Mutating a nanobody against a bacterial HMA domain-containing protein

A phenylalanine on the loop between a helix and a strand is the landmark of this site on a bacterial HMA domain-containing protein. The starting nanobody touches all three elements. Every structure here is modelled, and every statement about binding is a prediction drawn from those models, not a measurement.

Target sequence: METHYKVSGMKCGGCVAKATEALSKLPGFVEARFDLAAKSALVKGSVGPQAVIRALRGAGYPAEWDGD

Starting nanobody: QVQLQESGGGLVQAGGSLRLSCTTSGFTSSIDIISWFRQAPGEEREFVGAIRWRDGSTYYADSVKGRFTISRDNAKNTFYLQMNSLKTEDTAVYYCAAHVRSRDSSGNIRIRAYWGQGTQVTVSS

Backbone model:
């Protein structure tokens, strides 16, 4: 399963460490790809959009599901 | 080529202890986090705890805090889940996972999880 998000607050690659910790708790997580210029993320795995948004928000990265 | 293998599962009585191992091989870049999960029959897989590669610091789910300890060997190839004061509710298949950060061919940031096959832990009363 592959879902796409708009992600605010990401300013540099080092900030992704907090996201890595938040995503490390998601039991179905497989892969995330972050495009810092586009302020977007693509997430693969058996993870629901609400769980991804909650994890990223908890890491300080407000996110919204991009509807696909 | 990248592999994680869990071992050390088995049958143990309530109140007992068991240590699981997660052996890593084939990783070319630094692992950021090794995590442990478990899945009981009919339940969703749940987070148990994790160890940060860089400094060895740990964090745990509330349900196991104080009873389970994660550590690693000196070579940093094997990671342990020490489970003490086991309860029947701890019965599950236990999985380790490795989370690796890298850049893809377009220069975008990638976080990828690699999962082991699991090892069964059964806690009897």
């Amino acid at each position: 399963m592959e879902t796409h998000y708009k992600v605010s607050g990401m300013k540099c690659g080092g900030c992704v460490a907090k996201a890595t910790e938040a995503l490390s708790k998601l039991p179905g997580f497989v892969e995330a790809r972050f495009d810092l210029a586009a302020k977007s993320a693509l997430v693969k795995g058996s993870v629901g959009p609400q769980a991804v948004i909650r994890a990223l928000r908890g890491a300080g990265y407000p996110a919204e599901w991009d509807g696909d | 080529q990248v592999q994680l293998q869990e071992s050390g599962g088995g049958l143990v009585q309530a109140g007992g202890s068991l240590r699981l191992s997660c052996t890593t091989s084939g990783f070319t870049s630094s692992i950021d986090i090794i995590s442990w999960f478990r899945q009981a029959p009919g339940e969703e897989r749940e987070f148990v705890g994790a160890i940060r590669w860089r400094d060895g610091s740990t964090y745990y789910a509330d349900s196991v805090k104080g009873r389970f300890t994660i550590s690693r060997d000196n070579a940093k190839n094997t990671f342990y889940l020490q489970m003490n004061s086991l309860k029947t509710e701890d019965t599950a298949v236990y999985y380790c996972a490795a989370h690796v950060r890298s850049r893809d061919s377009s220069g975008n940031i990638r976080i990828r999880a690699y999962w082991g096959q699991g090892t069964q832990v059964t806690v009897s009363s």

The target's helix presents Val16, Thr20, Glu21 and Ser24, its loop carries Pro27 and Phe29, and its strand runs from Val30 to Asp35. All mutations are in the binder, and each variant is made from and compared with the best design so far.

1. Ile33Thr in CDR1 comes with Asn108Ala in CDR3. Ile33 rests against target Thr20, Glu21 and Ser24, and Asn108 against target Phe34 and Asp35. Predicted binding is weaker, so the starting design stays. Thr33 makes no lasting contact, while Ala108 shifts to target Arg33. Losing the isoleucine's cover over the helix is a plausible cause, though the two effects cannot be separated.

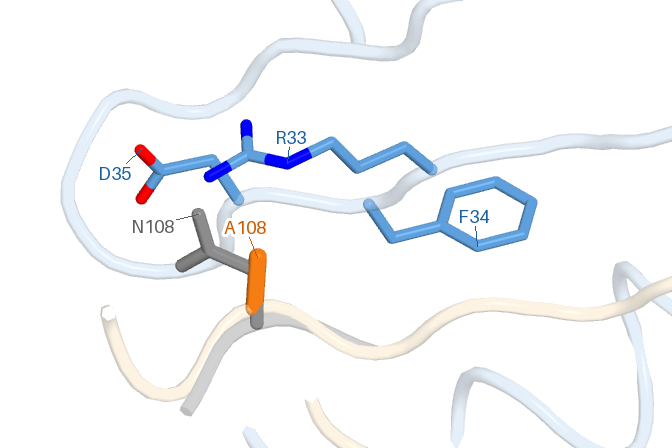
Asn108Ala beside target Arg33, Phe34 and Asp35, with the old side chain gray, the new one orange and target residues blue. Throughout, dashed lines are the polar contacts of just the one model drawn; the text goes by what most predictions agree on, which may be fewer bonds.

2. Arg52His changes the CDR2 residue that forms a salt bridge with target Glu21, and Ile111Tyr changes a CDR3 residue nestled among target Val16, Ala19, Thr20, Phe29 and Phe34. The variant is predicted to bind much more weakly and is dropped. The model finds no reliable placement, so there are no new contacts to read. Tyrosine may be too large for the space between helix and strand, and histidine is a poor substitute for arginine's reach and charge.

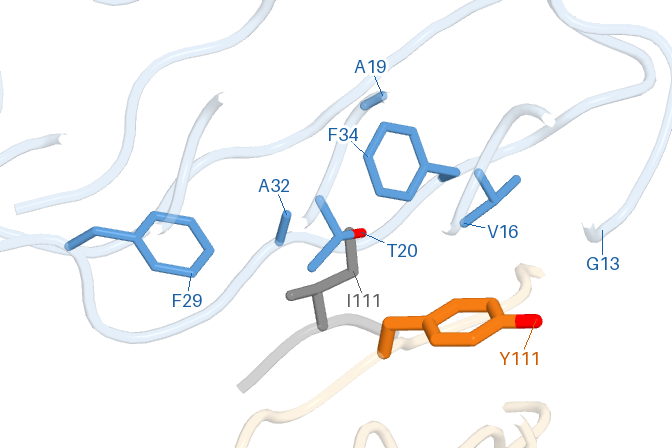
Ile111Tyr among target Val16, Thr20, Phe29 and Phe34.

3. Ser35Arg in CDR1 is paired with Arg112Thr in CDR3. Ser35 only grazes target Ser24, as Arg112 does target Val30 and Glu31. Much weaker predicted binding rules the pair out. Again the complex has no dependable pose. One possibility is that arginine cannot fit where a small serine sits close to the helix.

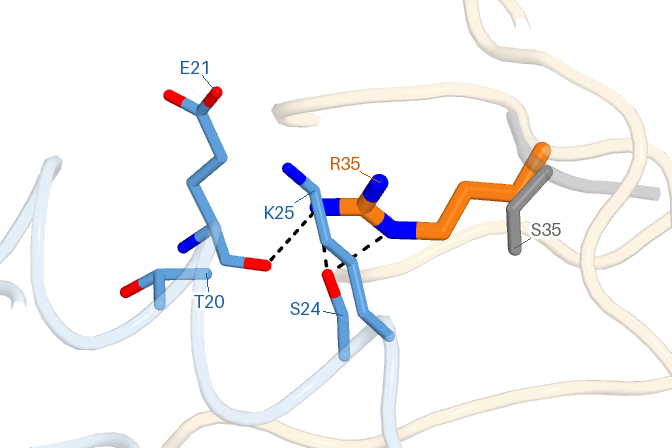
Ser35Arg near target Thr20, Glu21, Ser24 and Lys25.

4. His99Leu and Ile109Tyr both fall in CDR3. His99 touches target Ser24 and Phe29, while Ile109 touches target Val16 and shares a backbone hydrogen bond with target Phe34. Predicted binding is stronger, and both mutations are carried forward. Leu99 lies against target Thr20 and Ser24. Tyr109 keeps the backbone bond and spreads across target Gly13, Val16 and Leu36. The ring's wider coverage, leucine's nonpolar fit against the helix, or both could account for the gain.

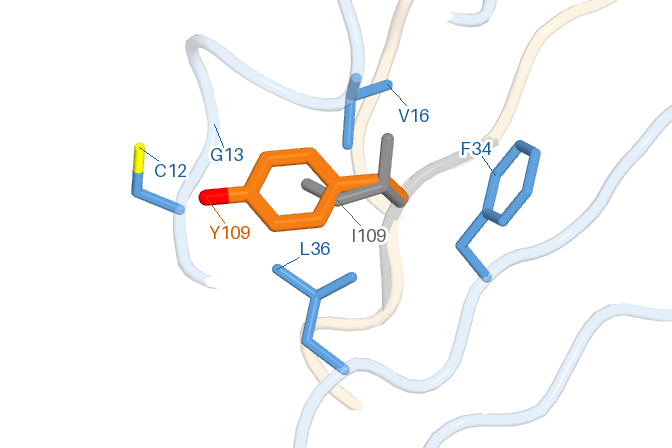
Ile109Tyr with target Gly13, Val16, Phe34 and Leu36.

5. Arg110Val and Ile111Val alter neighbours in CDR3. Arg110 forms a salt bridge with target Glu31 but also sits near the positive target Arg33. Ile111 occupies the hydrophobic patch between helix and strand, its backbone bonded to target Ala32. This pair gives stronger predicted binding and becomes the best design so far. Val110 still touches target Glu31 and Arg33, and binder Arg112 takes over the salt bridge. Val111 keeps the backbone bond and meets target Thr20, Leu23 and Phe29. Valine favors an extended backbone, which may suit this strand pairing, and there is less positive charge crowded near target Arg33.

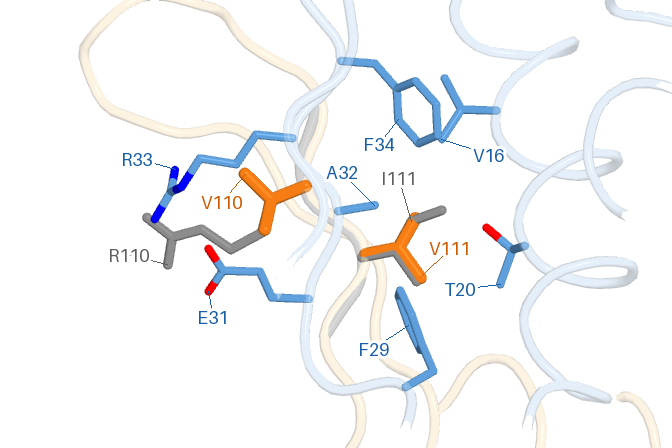
Ile111Val and Arg110Val against target Thr20, Phe29, Glu31, Ala32 and Arg33.

6. Ile33His and Tyr109Val replace the isoleucine on target Thr20, Glu21 and Ser24 and the tyrosine on target Gly13, Val16 and Leu36. Binding is predicted to be weaker, and neither is kept. His33 touches the same helix residues, whereas Val109 retains only target Val16 and the backbone bond to target Phe34. The lost reach fits the idea that a large side chain helps at 109, although the more polar histidine may also cost something.

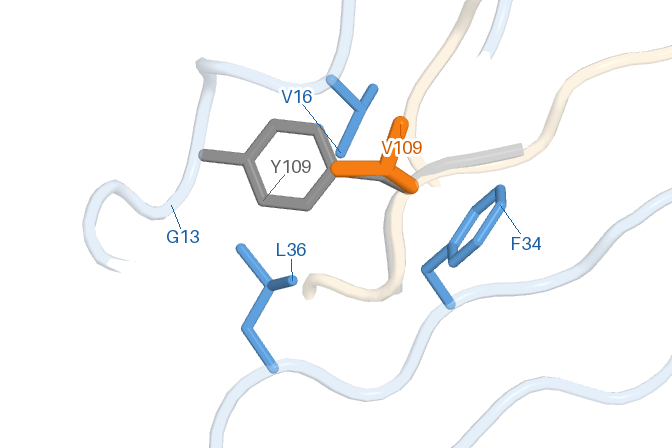
Tyr109Val beside target Gly13, Val16, Phe34 and Leu36.

7. Arg101Val and Ala113Lys are both in CDR3. Arg101 lies along target Val16, Ala17 and Thr20. Ala113 touches target Phe29 and Val30, with a backbone bond to the latter. Predicted binding is about unchanged, so the best design so far stands. Val101 hardly reaches the helix, while Lys113 hydrogen bonds to the backbone of target Leu26, Pro27 and Phe29. A gain at the loop may be offsetting a loss at the helix.

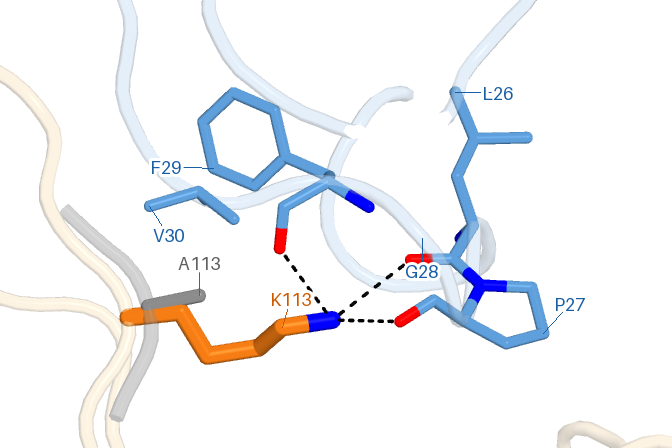
Ala113Lys next to target Leu26, Pro27, Phe29 and Val30.

8. Arg112His changes the salt bridge partner of target Glu31, and Ala113Leu enlarges the residue on target Phe29 and Val30. The prediction is for much weaker binding, and the variant is discarded. His112 offers target Glu31 a hydrogen bond in place of the salt bridge, and Leu113 touches target Phe29. Binder Ile33 and Ser35 both lose their hold on target Ser24. Perhaps the branched leucine nudges CDR1 off the helix, adding to the loss of the charge pair.

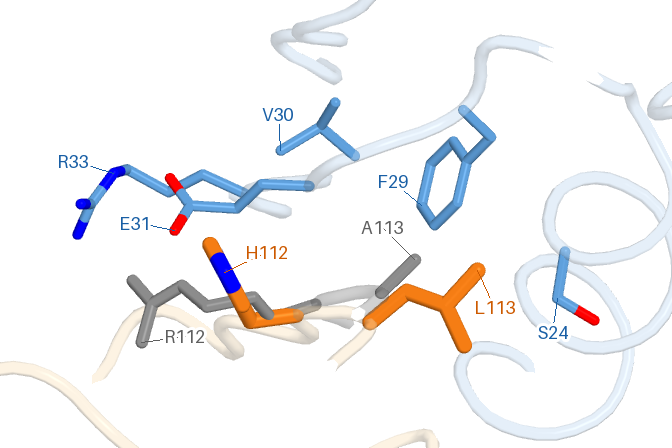
Ala113Leu and Arg112His with target Ser24, Phe29, Val30 and Glu31.

9. Leu99Thr and Val111Gln put polar groups at two CDR3 positions. Leu99 contacts target Thr20 and Ser24, and Val111 contacts target Thr20, Leu23 and Phe29. Predicted binding becomes far weaker, so both are rejected. Thr99 only brushes the target, and Gln111 lies against target Val16, Thr20 and Phe34 with its backbone bond intact. Likely costs are the thinner packing at 99 and an amide placed in largely nonpolar surroundings.

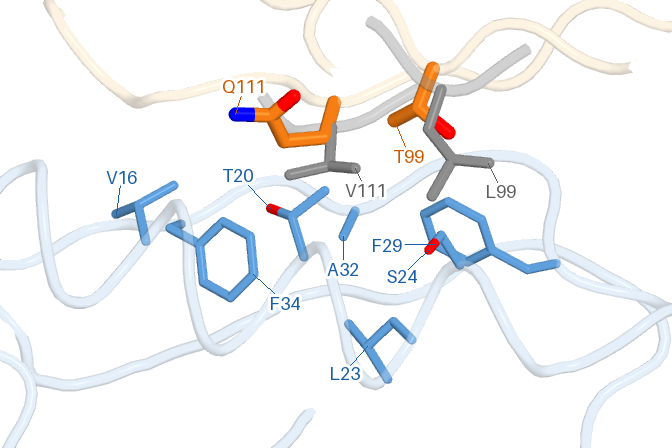
Val111Gln and Leu99Thr among target Val16, Thr20, Ser24, Phe29 and Phe34.

10. Ser35Leu is combined with Leu99Asp. Ser35 now hydrogen bonds to the backbone of target Ser24, and Leu99 sits on target Thr20 and Ser24. This variant is set aside, with much weaker predicted binding. The nanobody adopts a different pose, with Leu35 on target Ala17 and Asp99 bonded to the backbone of target Val16 and Ala17. The original arrangement probably cannot accommodate the added bulk at 35, a buried charge at 99, or both.

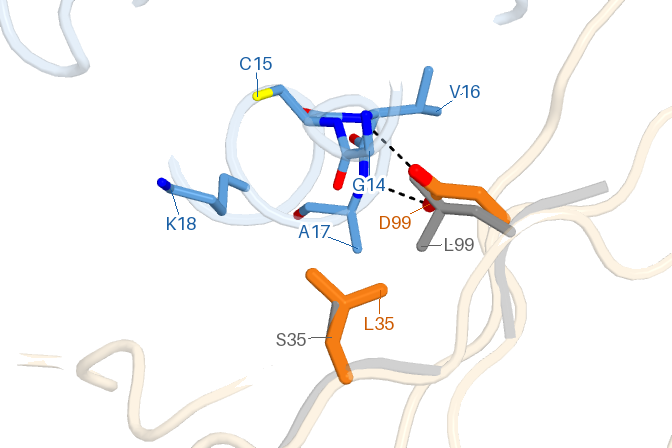
Leu99Asp and Ser35Leu near target Val16 and Ala17, with the old binder laid onto the new pose.

11. Arg52Asn and Leu99Trp replace the arginine paired with target Glu21 and the leucine on target Thr20 and Ser24. Predicted binding is far weaker, and the best design so far is retained. Asn52 has no stable contact. Trp99 reaches target Leu23, Ser24 and Phe29, but binder Val111, Ala113 and Trp115 each lose some packing. The missing salt bridge could be responsible, as could a large ring disturbing its neighbours.

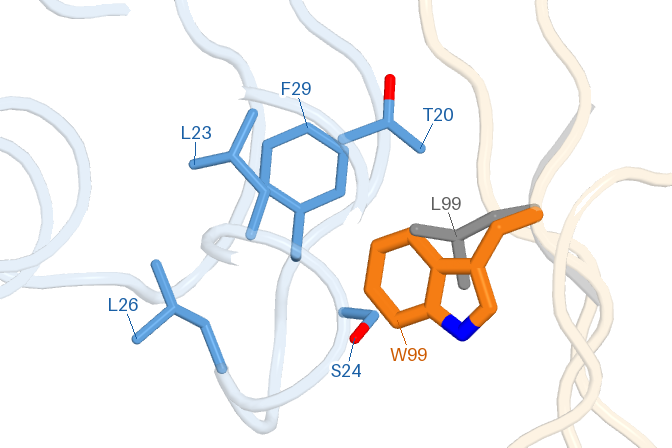
Leu99Trp beside target Thr20, Leu23, Ser24 and Phe29.

12. Ser30His changes a CDR1 residue with no persistent contact, and Arg101Ile changes the one along target Val16, Ala17 and Thr20. Stronger predicted binding makes this the best design so far. His30 also stays clear of the target. Ile101 covers the same helix residues as the arginine, while binder Leu99 gains target Phe29 and binder Val111 trades target Leu23 for Phe34. Isoleucine plausibly suits this mostly nonpolar surface better than a charged side chain, though an indirect effect of His30 is not excluded.

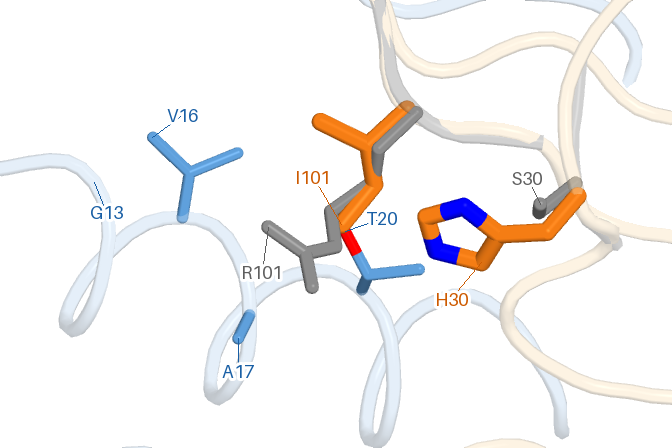
Arg101Ile and Ser30His with target Gly13, Val16, Ala17 and Thr20.

13. Asp32Glu and Ile33Val are adjacent in CDR1. Asp32 has no steady partner at this stage, and Ile33 touches target Thr20, Glu21 and Ser24. Predicted binding hardly moves, and the pair is not adopted. Glu32 reaches target Ala17 and Thr20 but approaches the like charge of target Glu21, while Val33 gives up target Thr20. The added packing may roughly cancel these costs.

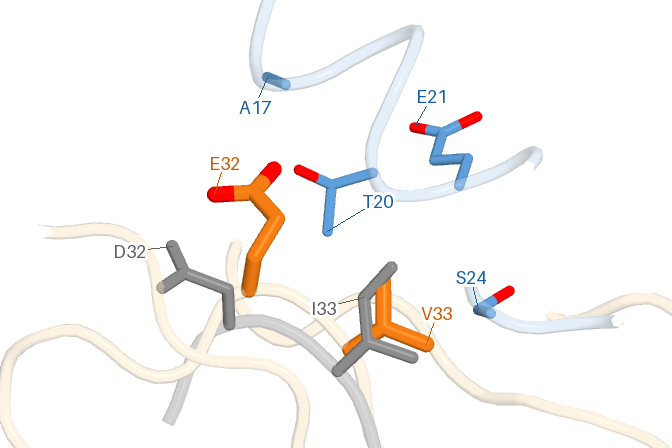
Ile33Val and Asp32Glu against target Ala17, Thr20, Glu21 and Ser24.

14. Asp104Tyr replaces the CDR3 residue that forms a salt bridge with target Arg33, and Val110Arg restores the original residue over target Glu31 and Arg33. Binding is predicted to be about the same, so neither is taken up. Tyr104 only skims target Arg33, Arg110 touches the same residues as the valine, and binder Arg112 loses its salt bridge. A new backbone bond between binder Gly107 and target Leu36 may compensate, or these charge pairs may contribute little.

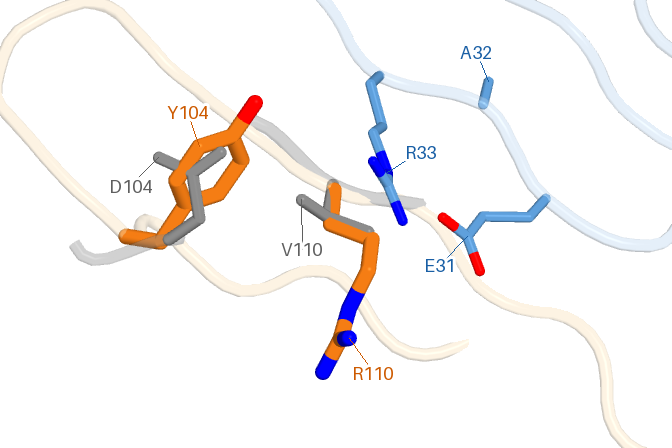
Val110Arg and Asp104Tyr near target Glu31, Ala32 and Arg33.

15. Ile101Leu and Ala113Thr alter the residues on target Val16, Ala17 and Thr20 and on target Phe29 and Val30, respectively. Predicted binding turns out much weaker, and both are left behind. Leu101 holds only target Val16. Thr113 keeps target Val30 but loses Phe29, and binder Trp115 loses its hydrogen bond to that phenylalanine's backbone. Shape seems to matter here: leucine branches differently from isoleucine, and threonine adds bulk right beside the paired backbone.

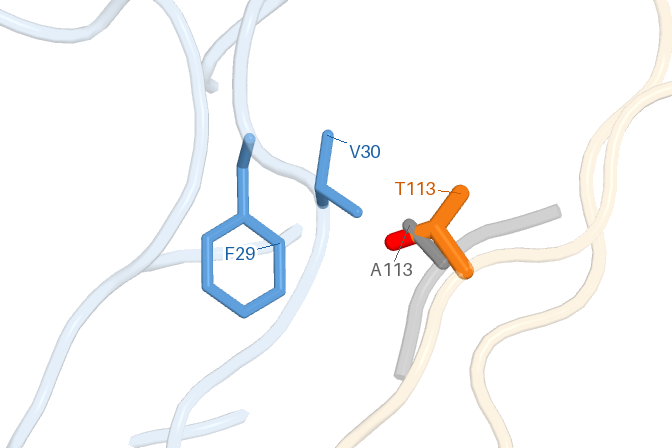
Ala113Thr beside target Phe29 and Val30.

16. Ser57Gly changes a CDR2 residue with no regular target contact, and Ala113Arg lengthens the residue on target Phe29 and Val30. With predicted binding roughly level, the best design so far stays. Gly57 remains off the target. Arg113 hydrogen bonds to the backbone of target Ser24, Leu26 and Phe29, but binder Ser35 and Trp115 lose their own bonds to that stretch. The arginine appears to exchange existing interactions for new ones.

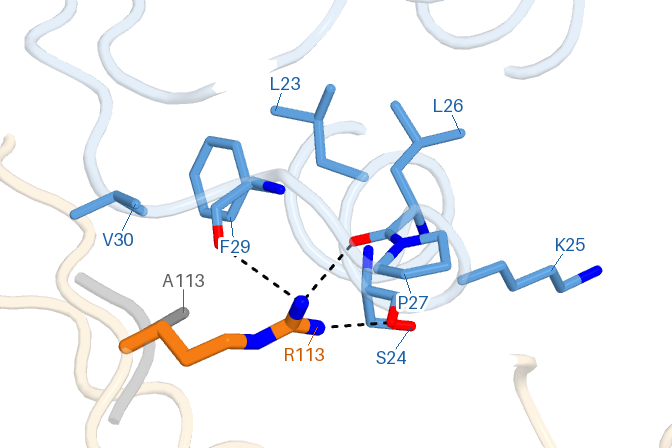
Ala113Arg with target Ser24, Leu26, Phe29 and Val30.

17. Leu99Asn accompanies Ala113Arg. Leu99 now touches target Thr20, Ser24 and Phe29, and Ala113 touches target Phe29 and Val30. Predicted binding is weaker, and the variant is not kept. Arg113 again bonds to the target backbone, but Asn99 makes only glancing contact, and binder Ile101 slips off target Val16 and Thr20. Since Ala113Arg is tolerated in variant 16, losing the leucine is the likelier cause.

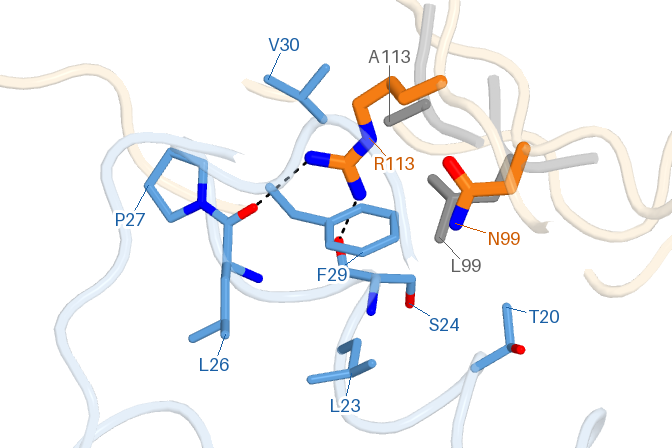
Ala113Arg and Leu99Asn among target Thr20, Ser24, Leu26, Phe29 and Val30.

The best design overall is variant 12, with much stronger predicted binding than the start. It carries Ser30His, His99Leu, Arg101Ile, Ile109Tyr, Arg110Val and Ile111Val.

Final nanobody: QVQLQESGGGLVQAGGSLRLSCTTSGFTSHIDIISWFRQAPGEEREFVGAIRWRDGSTYYADSVKGRFTISRDNAKNTFYLQMNSLKTEDTAVYYCAALVISRDSSGNYVVRAYWGQGTQVTVSS

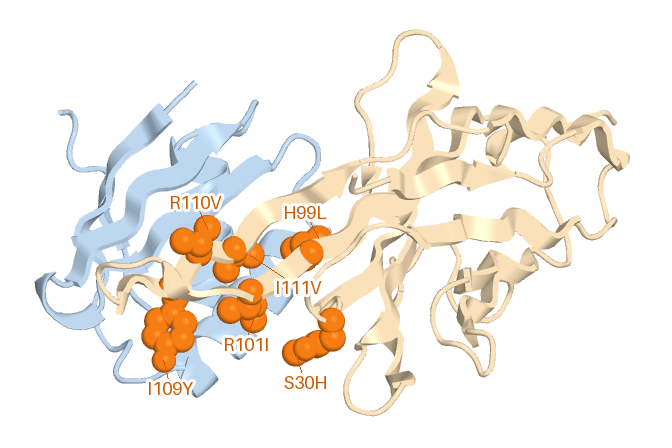
The final complex, with the target pale blue, the binder pale orange and side chains that differ from the start as orange spheres.

The predictions favor a CDR3 that pairs with the target's strand and lays nonpolar side chains against its helix. Binder positions 109, 111 and 113 supply backbone bonds to target Phe34, Ala32 and Val30. The preferred side chains are a broad aromatic at 109, compact valines at 110 and 111, leucine at 99 and isoleucine at 101. Alanine is enough at 113, where the flexible lysine and arginine appear tolerated without a net gain.

Around that core, the favored design keeps binder Ile33 on the helix, a small Ser35 bonded to target Ser24, and Arg52 paired with target Glu21. Binder Phe37, Arg45, Phe47, Tyr59 and Trp115 cover the end of the helix and the loop, but no variant tests them. The salt bridges to target Glu31 and Arg33 look more negotiable.

The predictions argue against polar, charged or very large residues at binder position 99, tyrosine or glutamine at 111, bulk at 35, and leucine or threonine at 113. Because the mutations all come in pairs, these preferences are inferences, and the one for leucine at 99 has the most repeated support.